# Designing a minibinder against a Rap1a immunity protein domain-containing protein from Kiloniella

Target sequence: MKYIMLLIAALTLTACPHQASRQSLQTAYDLSRDSEYSGKEFYDRCSNTQTDTRENQRERDICTWYIANVTSNKDVKQITCHPQWPSARMRHDMVVDYMNKNPDIQHNTARQIIINAMNSRYPCS

Starting binder: MGELSDDQREFLRNAEEMLDMFGVDPKTKEKALKEVRKALEAADSDDVDEFKKAAQSKLMEFLD

Modelled complex:
Amino acid sequence: MKYIMLLIAALTLTACPHQASRQSLQTAYDLSRDSEYSGKEFYDRCSNTQTDTRENQRERDICTWYIANVTSNKDVKQITCHPQWPSARMRHDMVVDYMNKNPDIQHNTARQIIINAMNSRYPCS
Amino acid sequence: MGELSDDQREFLRNAEEMLDMFGVDPKTKEKALKEVRKALEAADSDDVDEFKKAAQSKLMEFLD
């Protein structure tokens, strides 16, 4: 019984995918200040949806927080018409869906892609 | 006093969602959100860059 408990503890230590959460927040913040953040790099980071490796989870966290930061910035809110109620996860899913349907938009910056995606879903009229 | 602007409430909601996604335990999440709210209340609600910087800096104190 002693060794069974040790084996269970060892397995749980390797299944902690969110240990880099501070780094993910910092990275997303730094990207939000980078007006030249590549749409291709943004798509690659955001489309990583499968197995929950530590790296995949980190990339998904960065993507989701980045989109939440950009869509909440005052200058972006002045040129978008989306409501406040879509959650960070919903905004992520809408932006990814937009990019999947519009693959040529990856030539644009990440910021411009987000603006176009939100305005496509919630048009200004 | 405890009044947050719509933009500050949006930030707080997003912060809670991200803490859930990070897998932060409920006790740490509650402490973090309380301190983030205090930072938002102390900041100028009209200066979005200022209050986001202050609140995000506070949020990072509860990570790792």

All structures and changes in binding described here are computational predictions, not experimental observations.

1. What does E10W, in the binder's first helix, do? The mutant is predicted to bind worse than the starting design and is dropped. Glu10 forms salt bridges with the target's Lys77 and Arg91 and rests against its Gln84. Bulky, neutral tryptophan cannot pair with those charges, a plausible cause, though the mutant cannot be placed reliably on the target.

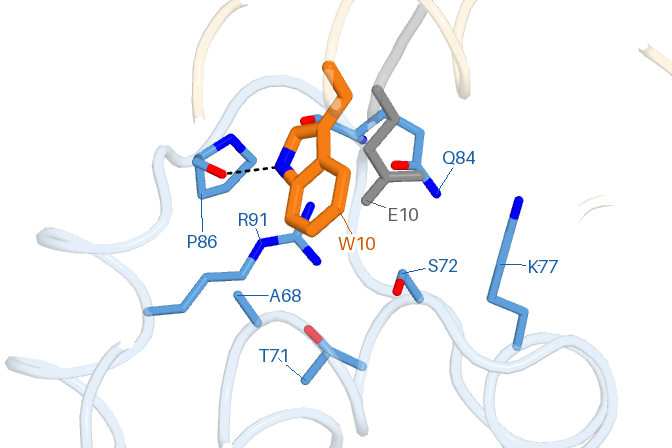
E10W, with the old side chain gray, the new one orange and target residues, including Lys77, Gln84 and Arg91, blue. Dashes in these pictures mark polar contacts in a single prediction; the description keeps to bonds found in a majority of the models.

2. How does D6S, a turn earlier in that helix, fare? It too is predicted to bind worse, so the starting design stays. Asp6 only grazes the target's Gln84, and the mutant's binding position is uncertain, so the contacts do not explain the loss.

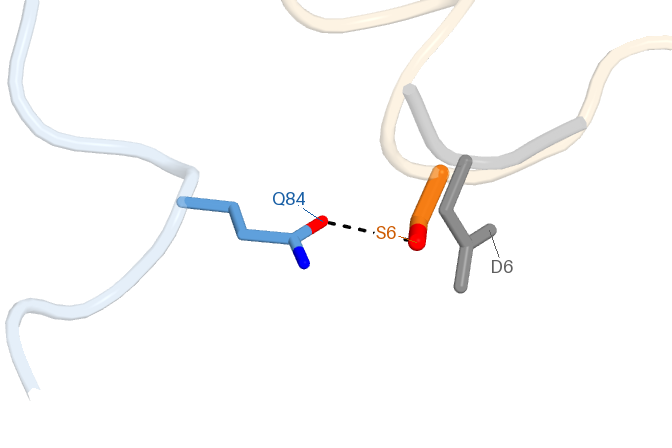
D6S beside the target's Gln84.

3. What follows from Q56N, which shortens an amide side chain in the third helix? This mutant is predicted to bind better and becomes the running best. Gln56 lies against the target's Tyr29 and hydrogen-bonds to its Trp65 and Leu25 backbone. Asn56 gives up the backbone bond, keeps the rest and also packs against Trp65, suggesting a closer fit to these aromatic rings. Among other shifts, the binder's Asp64 gains a salt bridge with the target's Arg22.

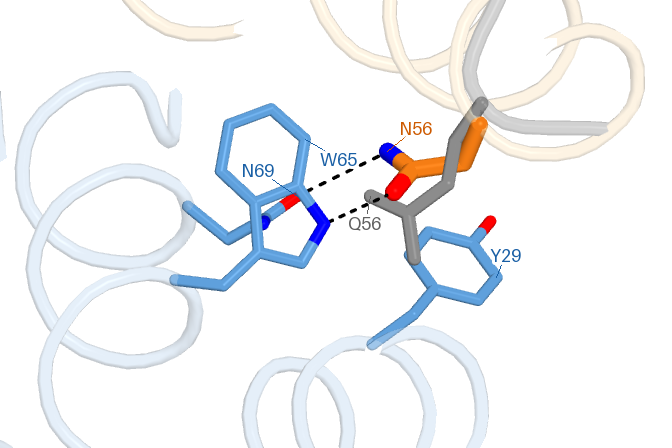
Q56N near the target's Tyr29, Trp65 and Asn69, with the old binder laid onto the new pose.

4. What about F22Y in the first helix together with L63H in the terminal loop? Predicted binding is far worse, and neither is kept. Phe22 and Leu63 both contact the target's Ser21 and Leu25. The substitutions add polar groups that may be costly to bury against leucine, but no dependable arrangement emerges, and neither can be blamed alone.

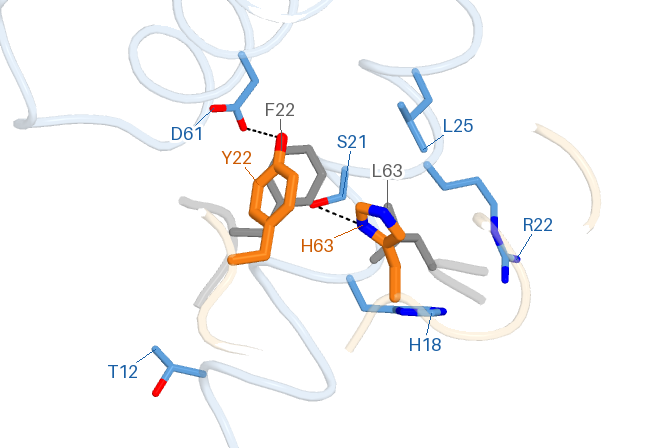
F22Y and L63H with target residues including Ser21, Arg22, Leu25 and Asp61.

5. How do N56S and L59M, both in the third helix, work together? The pair is predicted to bind far worse and is discarded. Asn56 fits against the target's Tyr29 and Trp65, and Leu59 against its Leu25 and Trp65. Serine may be too short to hydrogen-bond to Trp65, or flexible methionine may fit less snugly; the complex is uncertain and the effects cannot be separated.

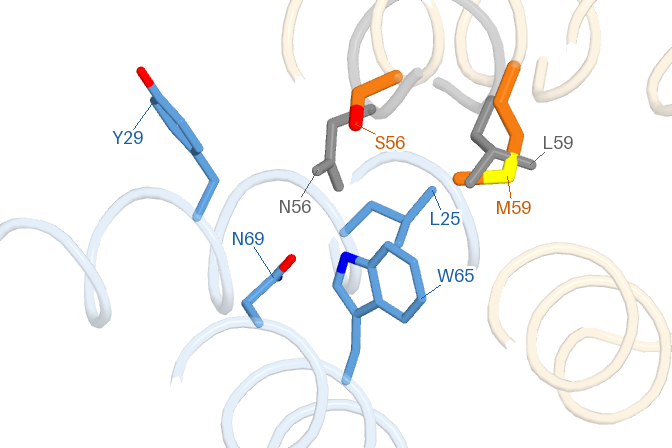
N56S and L59M among the target's Leu25, Tyr29, Trp65 and Asn69.

6. Does E10D, a shorter acid in the first helix, help or hurt? It is predicted to bind better and joins Q56N in the running best. Asp10 keeps the salt bridge to the target's Arg91 but loses Glu10's contacts with Lys77 and Gln84, while the binder's Phe11 now meets the target's Ser72. The contrast with tryptophan suggests that a small acid suits this basic patch, although the contacts do not clearly explain the gain.

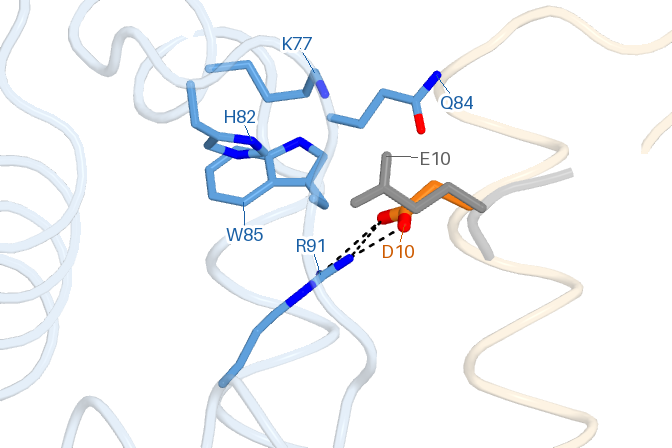
E10D with target residues including Lys77, Gln84 and Arg91.

7. What happens when M21F puts a ring late in the first helix? The mutant is predicted to bind far worse, so methionine stays. Met21 leans on the target's Arg89, whereas Phe21 only brushes that residue and Asp61. The binder's Arg13 also comes near the target's like-charged Arg91. The rigid ring may fail to settle where a flexible chain can, disturbing the helix's fit.

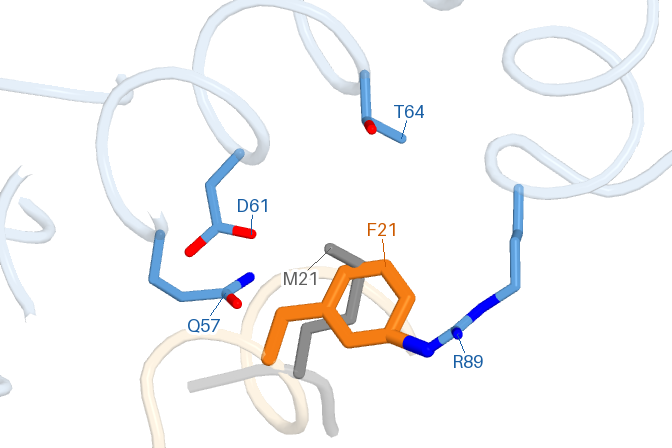
M21F near the target's Gln57, Asp61, Thr64 and Arg89.

8. And N56K, in the third helix? Binding is predicted to be far worse, and Asn56 remains. In the running best, its amide hydrogen-bonds to the target's Trp65 and Asn69 beside Tyr29. Lysine's length and charge probably suit this partly aromatic site poorly, though the model cannot say with confidence how the mutant sits.

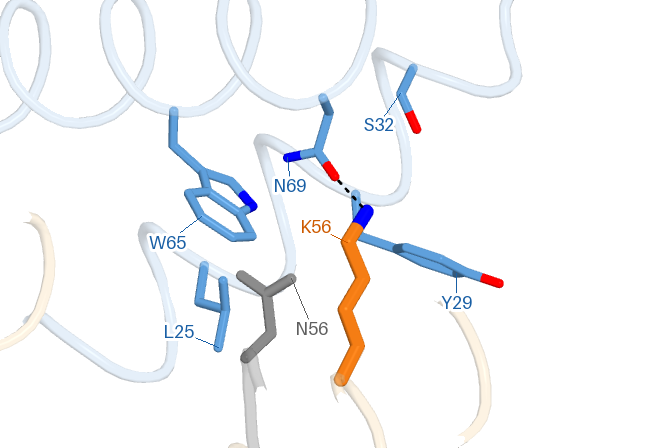
N56K with target residues including Tyr29, Trp65 and Asn69.

9. Does L63I, which moves a side-chain branch in the terminal loop, make a difference? The mutant is predicted to bind better and takes over as the running best. Like leucine, Ile63 touches the target's Ser21, Arg22 and Leu25, but it trades His18 for Ala20, and its backbone hydrogen-bonds to Arg22. Branching nearer the backbone may position the loop more favorably. The binder's Asp7, Asp10 and Arg13 also gain contacts with the target's Gln84.

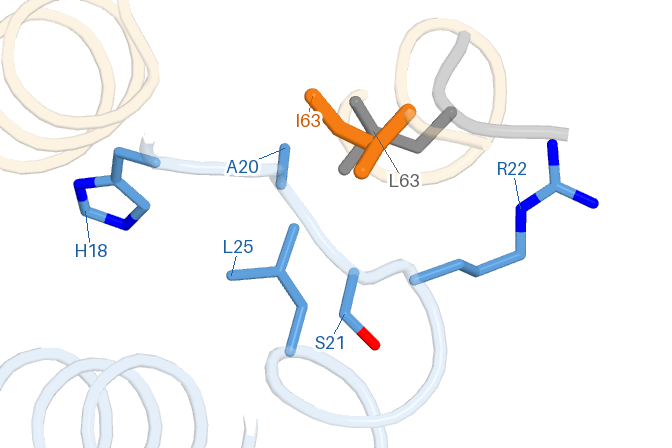
L63I beside the target's His18, Ala20, Ser21, Arg22 and Leu25.

10. What comes of F22R, late in the first helix? It is predicted to bind far worse and is set aside. Phe22 nestles against the target's Ala20, Leu25 and Asp61. Arginine could in principle pair with that aspartate, but no reliable binding mode appears. Losing the ring's nonpolar packing is a likely cost.

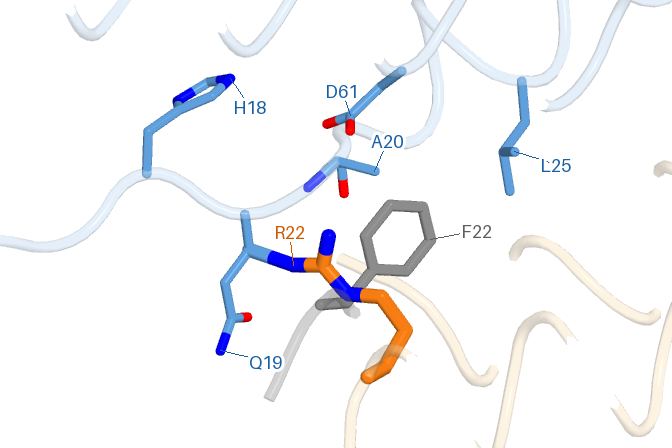
F22R with target residues including Ala20, Leu25 and Asp61.

11. How does the third helix take K53S? The prediction is for worse binding, so Lys53 stays. Lysine lies along the target's Tyr29, which serine scarcely reaches, and the binder's Asp7 and Asp10 lose contacts with the target's Gln84. Lysine's long hydrocarbon stem probably provides useful cover for the ring.

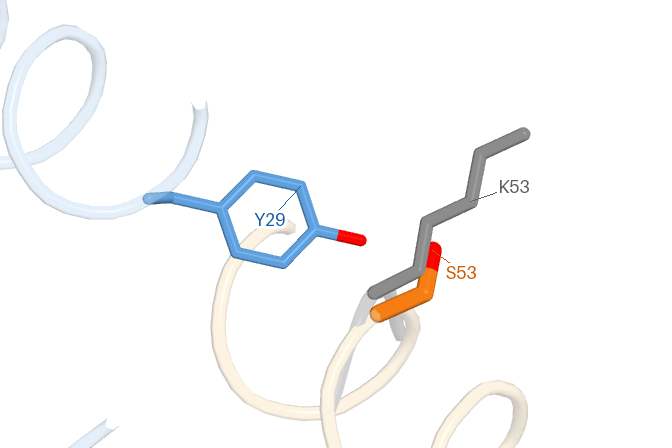
K53S beside the target's Tyr29.

12. What does V48Q do, earlier in the same helix? This mutant is predicted to bind worse and is not kept. Val48 rests on the target's Lys74; Gln48 instead hydrogen-bonds to that residue's backbone and to neighboring Asn73. Meanwhile, the binder's Asp7 loses contacts, and its Asp10 switches from the target's Arg91 to Lys77. The new bonds apparently do not repay the lost packing and rearrangement.

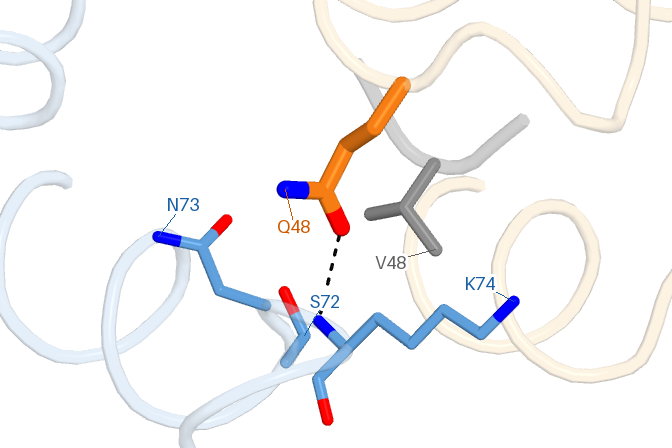
V48Q near the target's Ser72, Asn73 and Lys74.

13. What if N14D and E17D enter the first helix together? The mutant is predicted to bind better, and both pass into the running best. Asn14 contacts the target's Ala68 and Ala88; Asp14 keeps Ala68, packs against Trp65 and Trp85, hydrogen-bonds to Trp85 and forms a salt bridge with Arg91. The binder's Asp10 shifts to the target's Lys77 and Trp85. Asp17 stays by the target's Ser87 and Ala88 but loses Glu17's salt bridge to Arg89. The acids may be better distributed now, but neither substitution can be credited alone.

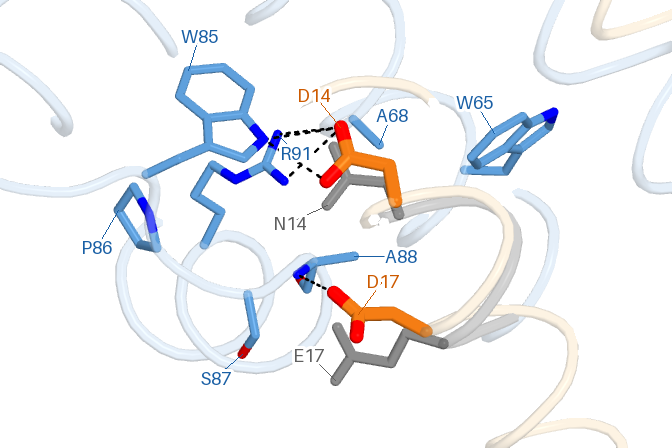
N14D and E17D with target residues including Trp65, Trp85, Ala88 and Arg91.

14. What is the effect of R13A, also in the first helix? Predicted binding is about the same, and the running best stands. Arg13 hydrogen-bonds to the backbone of the target's Trp85, while alanine makes no lasting contact. That bond seems to add little, perhaps because water can replace it.

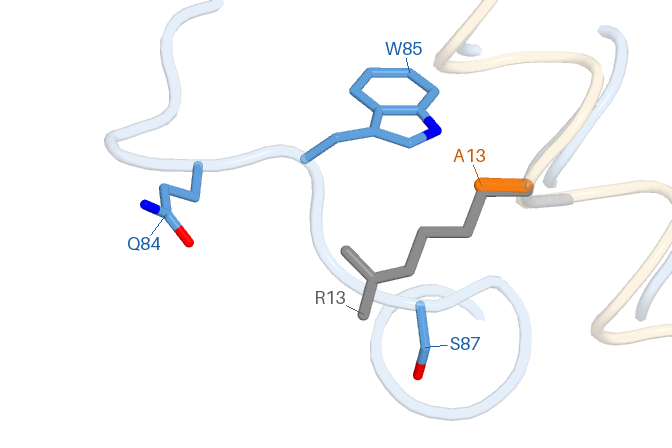
R13A near the target's Gln84, Trp85 and Ser87.

15. Does D64H, at the binder's C-terminus, change anything? The mutant is predicted to bind about as well, and Asp64 is retained. Either residue hydrogen-bonds through its backbone to the backbone of the target's Arg22, which probably explains why the side chain matters little.

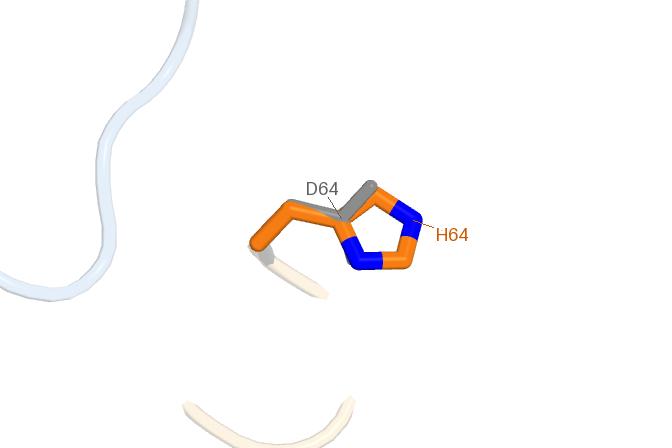
D64H, with no target residue close enough to be drawn.

16. How does D14L, a nonpolar replacement in the first helix, compare? It leaves predicted binding essentially unchanged, so Asp14 stays. Leucine gives up the hydrogen bond to the target's Trp85 and the salt bridge to its Arg91, but packs against Ala68, Ala88 and Arg91. Nonpolar contact may compensate for the lost polar bonds.

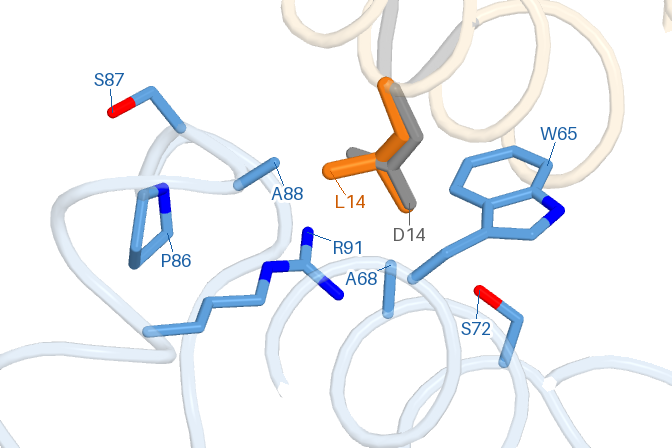
D14L with target residues including Trp65, Ala68, Ala88 and Arg91.

The best design overall carries E10D, N14D, E17D, Q56N and L63I, and is predicted to bind far better than the start, with a confidently modelled interface.

Final sequence: MGELSDDQRDFLRDAEDMLDMFGVDPKTKEKALKEVRKALEAADSDDVDEFKKAANSKLMEFID

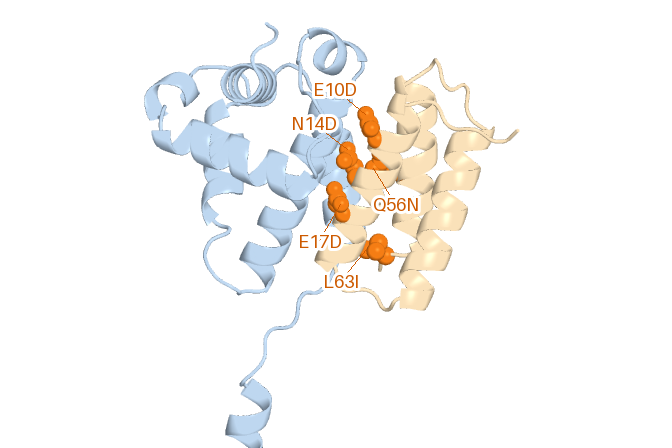
The final complex, with the target pale blue, the binder pale orange and the side chains that differ from the start as orange spheres.

What, then, does this target want? The predictions favor nonpolar cover around its Leu25 and Trp65, supplied by the binder's Phe11, Met18, Phe22, Leu59, Met60 and Ile63, with a short amide, Asn56, against the target's Tyr29 and Trp65. They also favor first-helix acids facing the target's Lys77 and Arg91, particularly aspartate at binder position 10. Aspartates at 14 and 17 help as a pair, although leucine serves about as well at 14. Flexible Met21, compact Val48 and long Lys53 are worth keeping in the binder, while positions 13 and 64 tolerate the substitutions tried.

The predictions disfavor tryptophan at binder position 10, phenylalanine at 21, arginine at 22, lysine at 56, glutamine at 48 and serine at 6 or 53, along with the pairs F22Y with L63H and N56S with L59M. Overall, they favor small adjustments of length and branching that largely preserve a side chain's chemistry.